# Designing a minibinder against an HTH cro/C1-type domain-containing protein

The target is an HTH cro/C1-type domain-containing protein.

Target sequence: MTVQQFDSIWDAIEDSPAEAANMKLRSELMIALKAHLSKAELSQSEAARLLGVTQPRISDLMRGKINLFALDALVNMAVAAGLRVELKVTSAG

Starting minibinder: EKSRFARKLEALIQKVAQNSKSSSDKEWKIVDITITDTEAIIRLKDEDGDELIITFKSPNDELLFFDIFPDFKKILKQ

A model of the two together, with the target as the first chain:
Amino acid sequence: MTVQQFDSIWDAIEDSPAEAANMKLRSELMIALKAHLSKAELSQSEAARLLGVTQPRISDLMRGKINLFALDALVNMAVAAGLRVELKVTSAG
Amino acid sequence: EKSRFARKLEALIQKVAQNSKSSSDKEWKIVDITITDTEAIIRLKDEDGDELIITFKSPNDELLFFDIFPDFKKILKQ
């Protein structure tokens, strides 16, 4: 029996620290967007209008299709939704 | 036509299996996925009954929301 533990799924499945960090940021933004849109009780068509995207795009977001969203797109959507996006960068040491 | 996550899970399983002393070309099958408030646990067995356990500290929101294991059967067809 072998046991392997990871701090994050992204650390486990992404081949590089850079891709893992990118996926963590995308994950955080998608979770925040989903929570915000759900709290506002917007229909998918209303959310599409708010975010300036198509309704199928909102469906993909709400279903967690993270591979379909680049980080820059998620930042744009978050700002359009009225979320404040702040970046914190620290030393990895 | 495997998903990106299915390919990455295969690579992870191979990497973890290589890092253990279970170094054969054995076929690994996921036999259980357990998600709690604080972790996700994937249990795998090979054809000889050896067990591999992979644990993530990701919260259940992340695993459930992104449906990271969206097609258990596709992974098992390997």
């Amino acid at each position: 029996m072998t046991v392997q533990q990871f701090d994050s799924i992204w650390d486990a499945i992404e081949d590089s620290p850079a891709e893992a960090a990118n996926m963590k940021l995308r994950s955080e933004l998608m979770i925040a967007l989903k929570a915000h849109l759900s709290k506002a009780e917007l229909s998918q068509s209303e959310a599409a209008r708010l975010l300036g995207v198509t309704q199928p795009r909102i469906s993909d977001l709400m279903r967690g299709k993270i591979n379909l969203f680049a980080l820059d797109a998620l930042v744009n959507m978050a700002v359009a939704a009225g979320l404040r996006v702040e970046l914190k960068v620290t030393s990895a040491g | 036509e495997k998903s990106r996550f299915a390919r990455k899970l295969e690579a992870l399983i191979q990497k973890v299996a290589q890092n253990s002393k279970s170094s054969s070309d054995k076929e690994w099958k996921i036999v259980d996925i357990t998600i709690t408030d604080t972790e996700a646990i994937i249990r795998l067995k090979d054809e000889d009954g050896d067990e591999l356990i992979i644990t993530f500290k990701s919260p259940n929101d992340e695993l459930l929301f992104f449906d990271i294991f969206p097609d258990f059967k596709k992974i098992l067809k390997q």

All structures here are predicted, and each outcome reflects a computed assessment of the interface, not a measurement.

## The second helix and its neighbors

The first variant changes the binder's R to N at position 4, K to E at position 15 and F to W at position 65. The predicted effect is neutral, so the starting design remains the parent, the best design so far. Binder R4 had a salt bridge to target E14, and binder F65 lay against a patch including target M30, I31 and K34. None of the new residues holds a steady contact, and the contacts do not explain why these losses are tolerated.

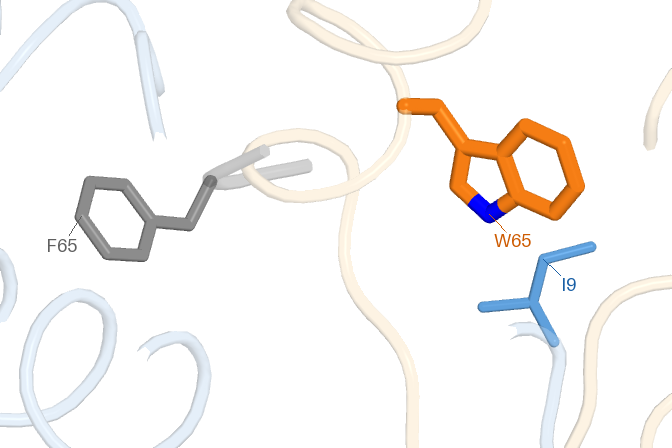
F to W at binder position 65 near target I9, with the old binder laid onto the new pose, the old side chain gray, the new one orange and the target blue. Throughout, dashed lines are the polar contacts of just the one model drawn; a bond that most other predictions lack is treated as absent in the text.

Next come L to N at position 52, F to D at position 65 and F to W at position 66. Their predicted effect is negative, and the complex cannot be modelled with confidence. The parent's F65 and F66 both cover target M30 and I31, so a charge and a bulkier ring may suit that greasy surface poorly. Removing the binder leucine beside target T2 could also contribute.

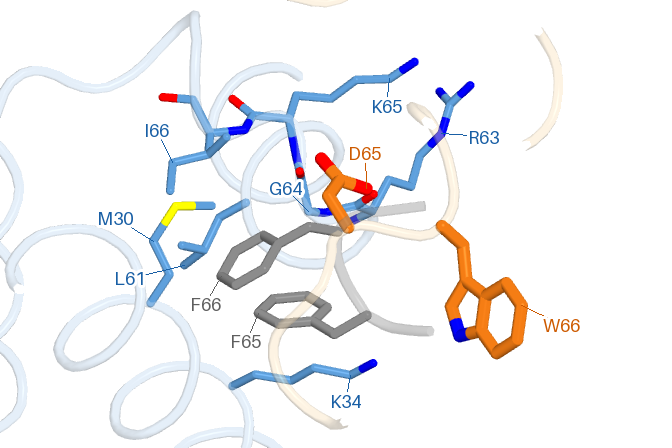
F to D at binder position 65 and F to W at position 66, laid onto the parent's pose near target M30, K34 and I66.

Replacing N with D at position 60, E with F at position 62 and F with Y at position 72 has a positive predicted effect, and this variant becomes the parent. Binder E62 had hydrogen bonds to target W10 and S27, whereas F62 rests against target I9, a natural hydrophobic partner. Binder D60 only grazes target I31, and Y72 stays clear. The binder's K57 and S58 also gain backbone hydrogen bonds to target D7, extending the pairing between the chains. No single replacement can take the credit.

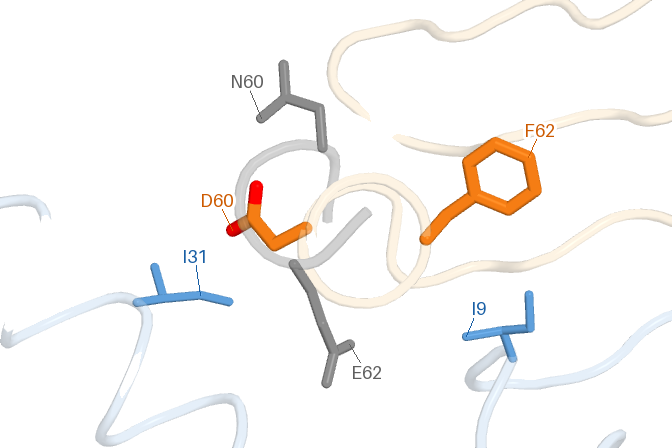
E to F at binder position 62 and N to D at position 60 near target I9 and I31, with the old binder laid onto the new pose.

With K to I at position 8, F to V at position 56 and F to K at position 65, the predicted effect is strongly negative, and no reliable pose emerges. In the parent, binder K8 pairs with target E14, binder F56 touches target F6, S8 and I9, and binder F65 now lies against target I9, W10 and I13. Removing a salt bridge and both rings together probably takes away too much support.

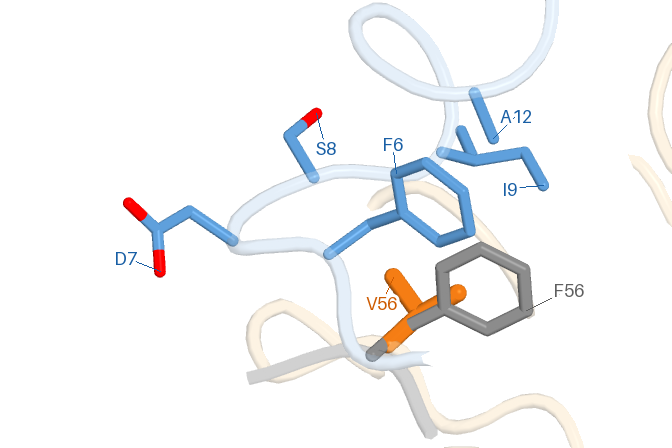
F to V at binder position 56, beside target F6, S8 and I9.

The following variant carries L to F at position 9, T to I at position 55 and D to H at position 61. Here the predicted effect is positive, and all three carry forward. Binder F9 reaches target I9, which the leucine did not. In the binder's third strand, I55 keeps the backbone hydrogen bonds to target Q4 and F6 and leans against Q5. Binder H61 still hydrogen bonds to target S8, trades a bond to S27 for one to E28, and touches W10 and K24. A ring with polar nitrogens plausibly suits this mixed surface.

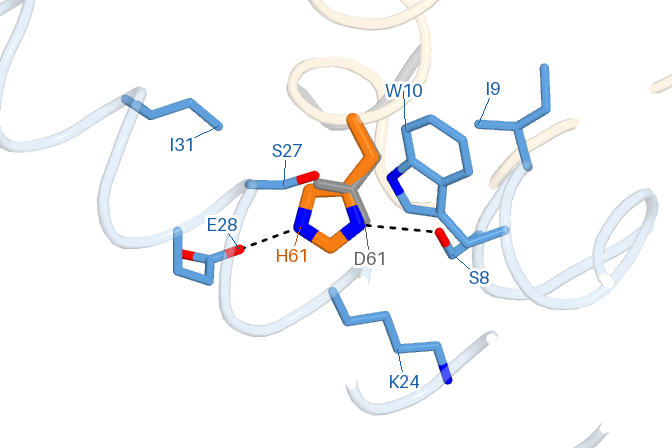
D to H at binder position 61, among target S8, W10, K24, S27 and E28.

Changing S to A at position 20, F to A at position 65 and I to N at position 68 gives a positive predicted effect, making this the new parent. Binder A20 stays against target T2 without the serine's hydrogen bond. Binder A65 gives up target I13 but keeps I9 and W10, so a large ring seems unnecessary there. Where binder I68 only brushed target G64, N68 hydrogen bonds to its backbone, a good use of an amide that may account for part of the gain.

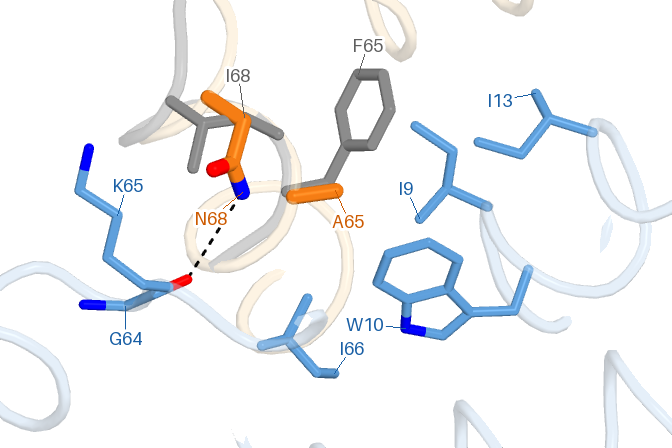
F to A at binder position 65 and I to N at position 68, near target I9, W10 and G64.

## The first helix and the paired strand

For K to Y at position 8, A to K at position 20 and I to L at position 54, the predicted effect is negative. Binder Y8 has neither the lysine's salt bridge to target E14 nor its contact with I13. Binder K20 leaves target T2, and L54 only skims target Q4 and F6. The binder's F5 and L12 lose contacts too, suggesting that its first helix sits less snugly.

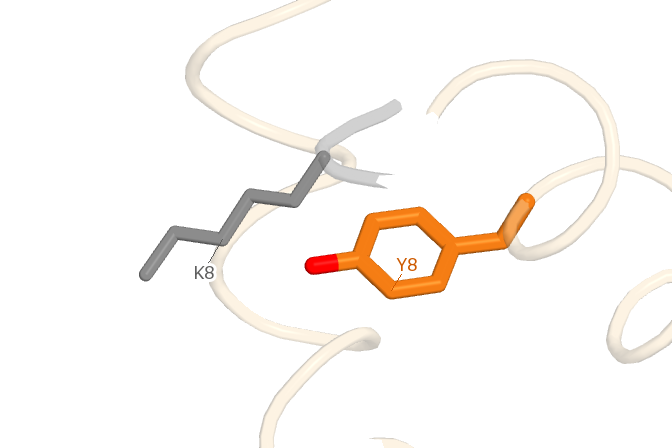
K to Y at binder position 8, with the old binder laid onto the new pose and no target residue close enough to draw.

A variant with L to I at position 12, E to M at position 51 and H to Q at position 61 also has a negative predicted effect. Binder L12 spanned target F6, A12 and I13, but the differently branched isoleucine reaches only I13. Binder Q61 keeps the hydrogen bond to target S8 while losing E28. Binder M51 preserves the glutamate's contacts, which makes positions 12 and 61 the likelier causes.

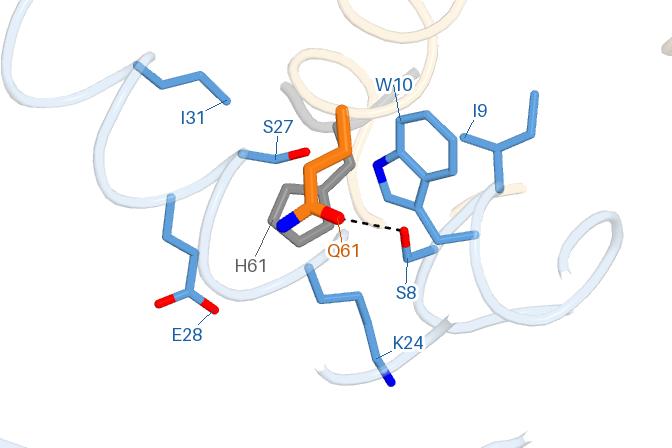
H to Q at binder position 61, near target S8, W10 and E28.

Combining I to L at position 55, F to Y at position 56 and D to M at position 60 yields a negative predicted effect. Binder L55 keeps its backbone bonds but loses target V3, while binder M60 makes fuller contact with target I31. Binder Y56 touches the same residues as the phenylalanine, though its hydroxyl may be unwelcome beside the target's hydrophobic F6 and I9.

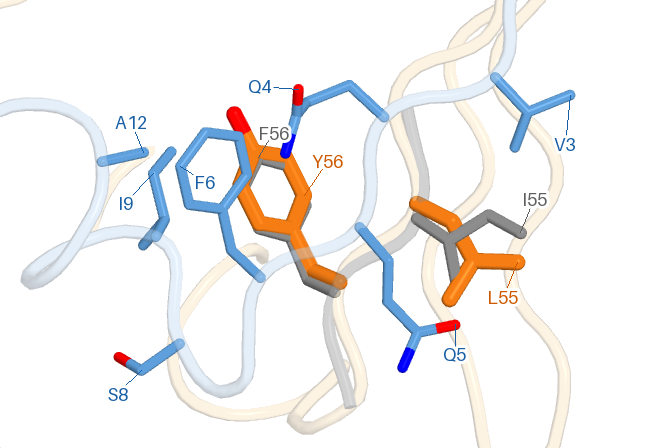
F to Y at binder position 56 and I to L at position 55, along target V3, Q5, F6 and I9.

The predicted effect of I to T at position 53, S to N at position 58 and I to Y at position 75 is neutral, and the parent stays. Binder T53 loses target M1 but keeps V3 and the backbone bonds to T2 and Q4, perhaps because threonine, like isoleucine, is beta-branched and comfortable in a strand. Binder N58 retains the backbone pairing with target D7 but loses S8. Position 75 stays out of contact.

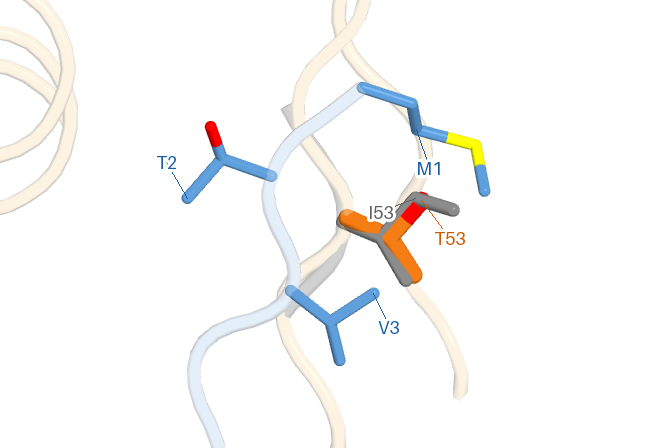
I to T at binder position 53, next to target M1, T2 and V3.

When I to T at position 53 comes with I to P at position 30 and L to K at position 63, the predicted effect is negative. Binder T53 behaves as before, and neither other position touches the target steadily. Contacts therefore offer little explanation, although a proline in the binder's first strand or a charge in place of leucine could unsettle its fold.

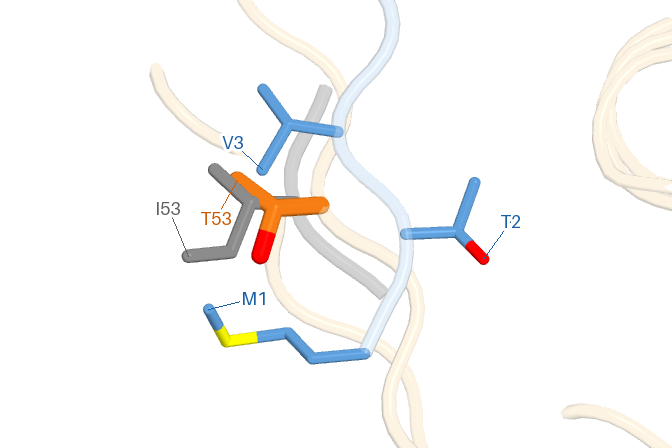
I to T at binder position 53 in this variant, again beside target M1, T2 and V3.

Replacing K with A at position 8, L with I at position 52 and F with Y at position 56 has a strongly negative predicted effect. Binder A8 cannot reach target I13 or E14, I52 hardly meets target T2, and Y56 keeps the old ring's neighbors. As in the variant with Y8, binder F5 loses target W10 and N67, and binder L12 loses target F6. The repetition suggests that K8 helps position the first helix.

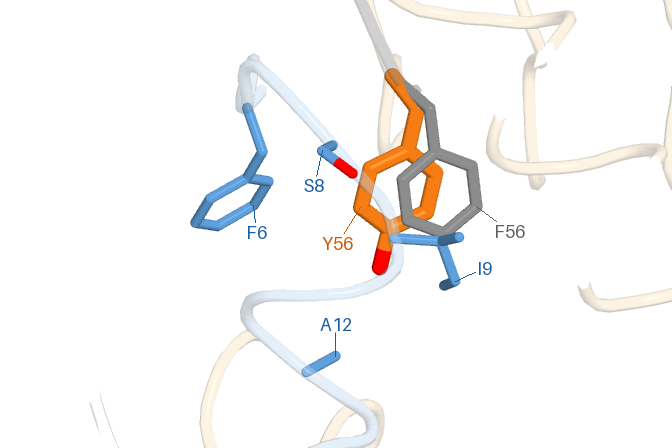
F to Y at binder position 56, near target F6, S8, I9 and A12.

## The surface around target I9 and S27

The next replacements are R to Q at position 4, I to L at position 53 and L to W at position 64. Together, their predicted effect is strongly negative. Binder Q4 drops a faint contact with target N67, and L53 loses target M1. Binder W64 adds target I31 to the leucine's S27, M30 and G64, but binder H61 loses target S27. The bulky ring may be crowding its neighbor.

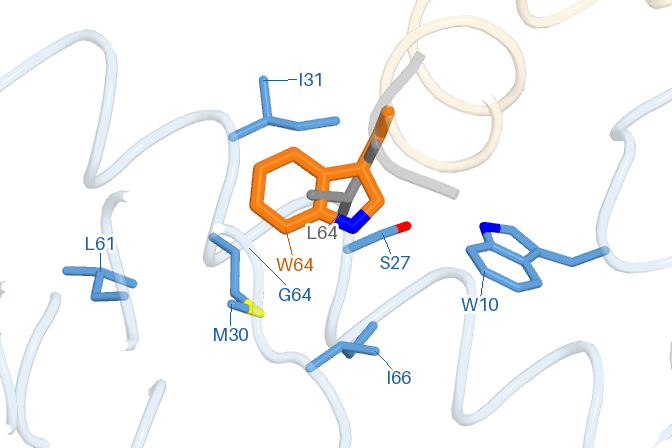
L to W at binder position 64, among target S27, M30, I31 and G64.

With L to F at position 12, A to Q at position 20 and F to H at position 62, the predicted effect is again strongly negative. Binder F12 keeps the leucine's partners, and Q20 adds target Q4. The clearest loss is at binder position 62, where the more polar histidine no longer holds target I9. Some contacts between the binder's loop and target D7 also disappear.

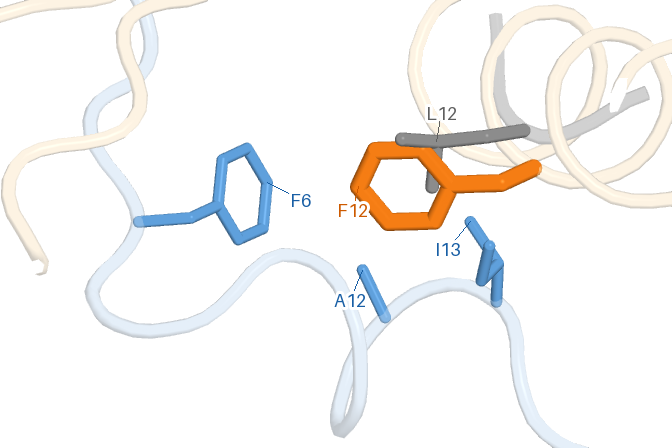
L to F at binder position 12, facing target F6, A12 and I13.

A strongly negative predicted effect follows from K to Q at position 57, F to A at position 62 and A to P at position 65. Binder Q57 keeps its backbone bonds but no longer lies against the acidic target D7. Binder A62 and P65 both lose target I9, and H61 loses target S27 and E28. Alanine is probably too short to stand in for the ring, and proline may distort the helix.

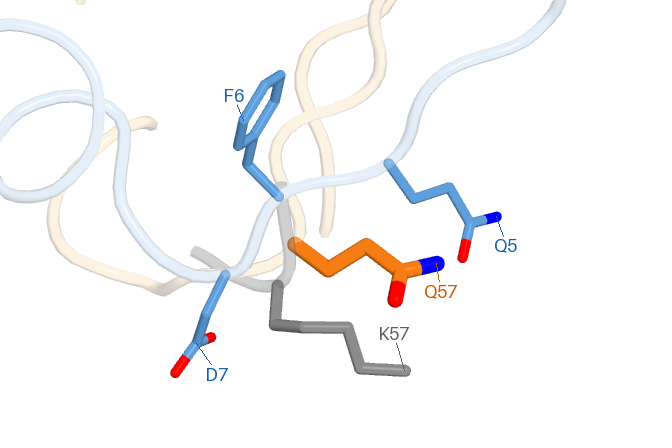
K to Q at binder position 57, alongside target Q5, F6 and D7.

Changing R to Q at position 4, L to Y at position 64 and N to Y at position 68 produces a negative predicted effect. Binder Q4 grazes target N67, as the arginine did. Binder Y68 touches target G64 without the asparagine's hydrogen bond. Binder Y64 trades target G64 for I31 and I66, and binder H61 again loses target S27, hinting that position 64 has little room for an aromatic ring.

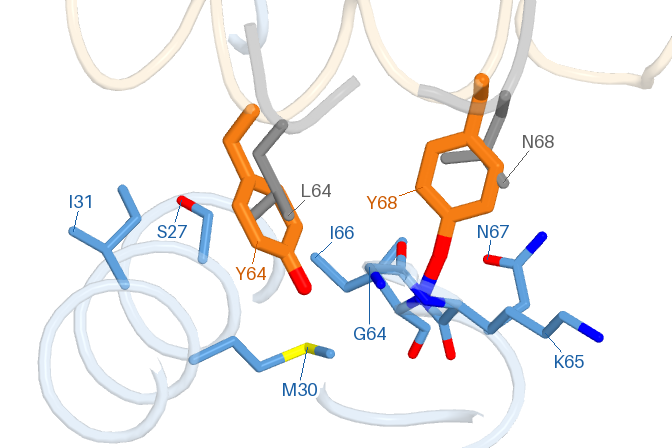
L to Y at binder position 64 and N to Y at position 68, near target S27, M30, G64 and I66.

For I to V at position 55, F to Y at position 62 and L to R at position 64, the predicted effect is strongly negative. The shorter binder V55 loses target V3, and neither Y62 nor R64 keeps a steady contact. A hydroxyl and a charge probably fit poorly where nonpolar side chains met target I9 and M30. The salt bridge from binder K8 to target E14 is lost as well.

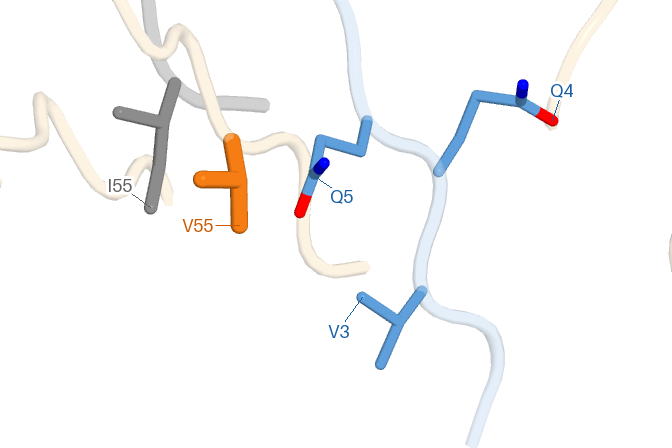
I to V at binder position 55, across from target V3, Q4 and Q5.

## Along the target's N-terminal strand

The variant with K to V at position 15, I to D at position 53 and I to Y at position 54 has a negative predicted effect. Binder V15 gives up a slight touch on target A12. Binder D53 keeps the backbone pairing but, being charged, is a poor partner for target M1 and V3 and loses both. Binder Y54 adds target Q4, yet binder L12, V16 and A20 all lose contacts along the target's strand, as though the ring were wedging the first helix away.

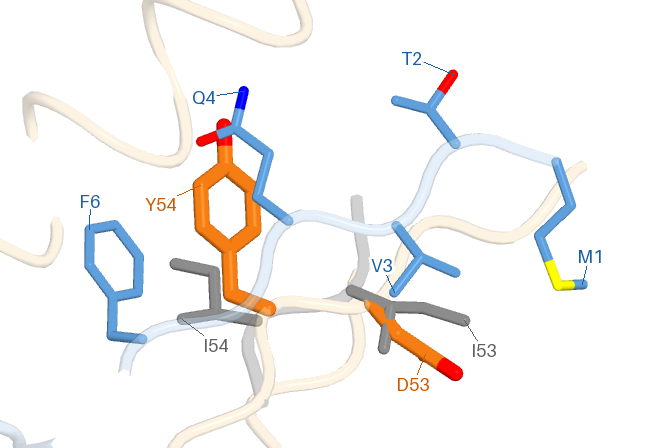
I to D at binder position 53 and I to Y at position 54, along target M1, V3, Q4 and F6.

I to L at position 55 and F to Y at position 56 return, now with D to N at position 60, and the predicted effect is strongly negative. Binder L55 again loses target V3, Y56 keeps the same neighbors, and N60 meets target I31. Only position 60 separates this variant from the one with M60, which suffers less. Methionine may be the better partner for the hydrophobic I31, although that would not explain why the parent does well with aspartate.

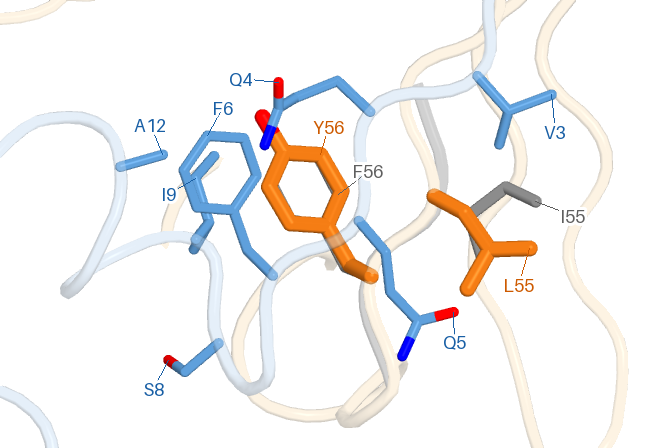
F to Y at binder position 56 and I to L at position 55 in this variant, beside target V3, Q5, F6 and I9.

## What this target wants from a binder

The best design is the parent that introduced A20, A65 and N68, and it also carries F9, I55, D60, H61, F62 and Y72. Its modelled interface is confident, and its predicted binding is far better than the starting design's.

Best design: EKSRFARKFEALIQKVAQNAKSSSDKEWKIVDITITDTEAIIRLKDEDGDELIIIFKSPDHFLLAFDNFPDYKKILKQ

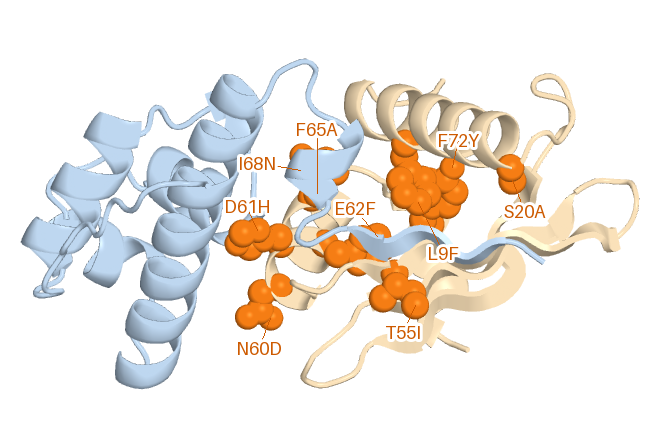
The whole final complex, with the target pale blue, the binder pale orange and the side chains that differ from the start as orange spheres.

The predictions favor a binder whose positions 51 to 58 run alongside target T2 to D7, joined by backbone hydrogen bonds. Isoleucines at binder positions 53 and 55 cover target V3, with threonine apparently tolerated at 53. Around target F6 and I9, the favored binder side chains are nonpolar: F9, L12, I54, F56 and F62.

Polar contacts border that core. The predictions favor binder K8 against target E14, binder H61 between target S8 and E28, and binder N68 at the backbone of target G64. Leucine suits binder position 64, and alanine is enough at 65.

Because replacements come in groups, the warnings are inferences. The predictions disfavor removing binder K8, exchanging F56 or F62 even for tyrosine, and placing an aromatic ring or arginine at 64. They also argue against a charge or proline at binder position 65, aspartate at 53, and proline in the binder's first strand.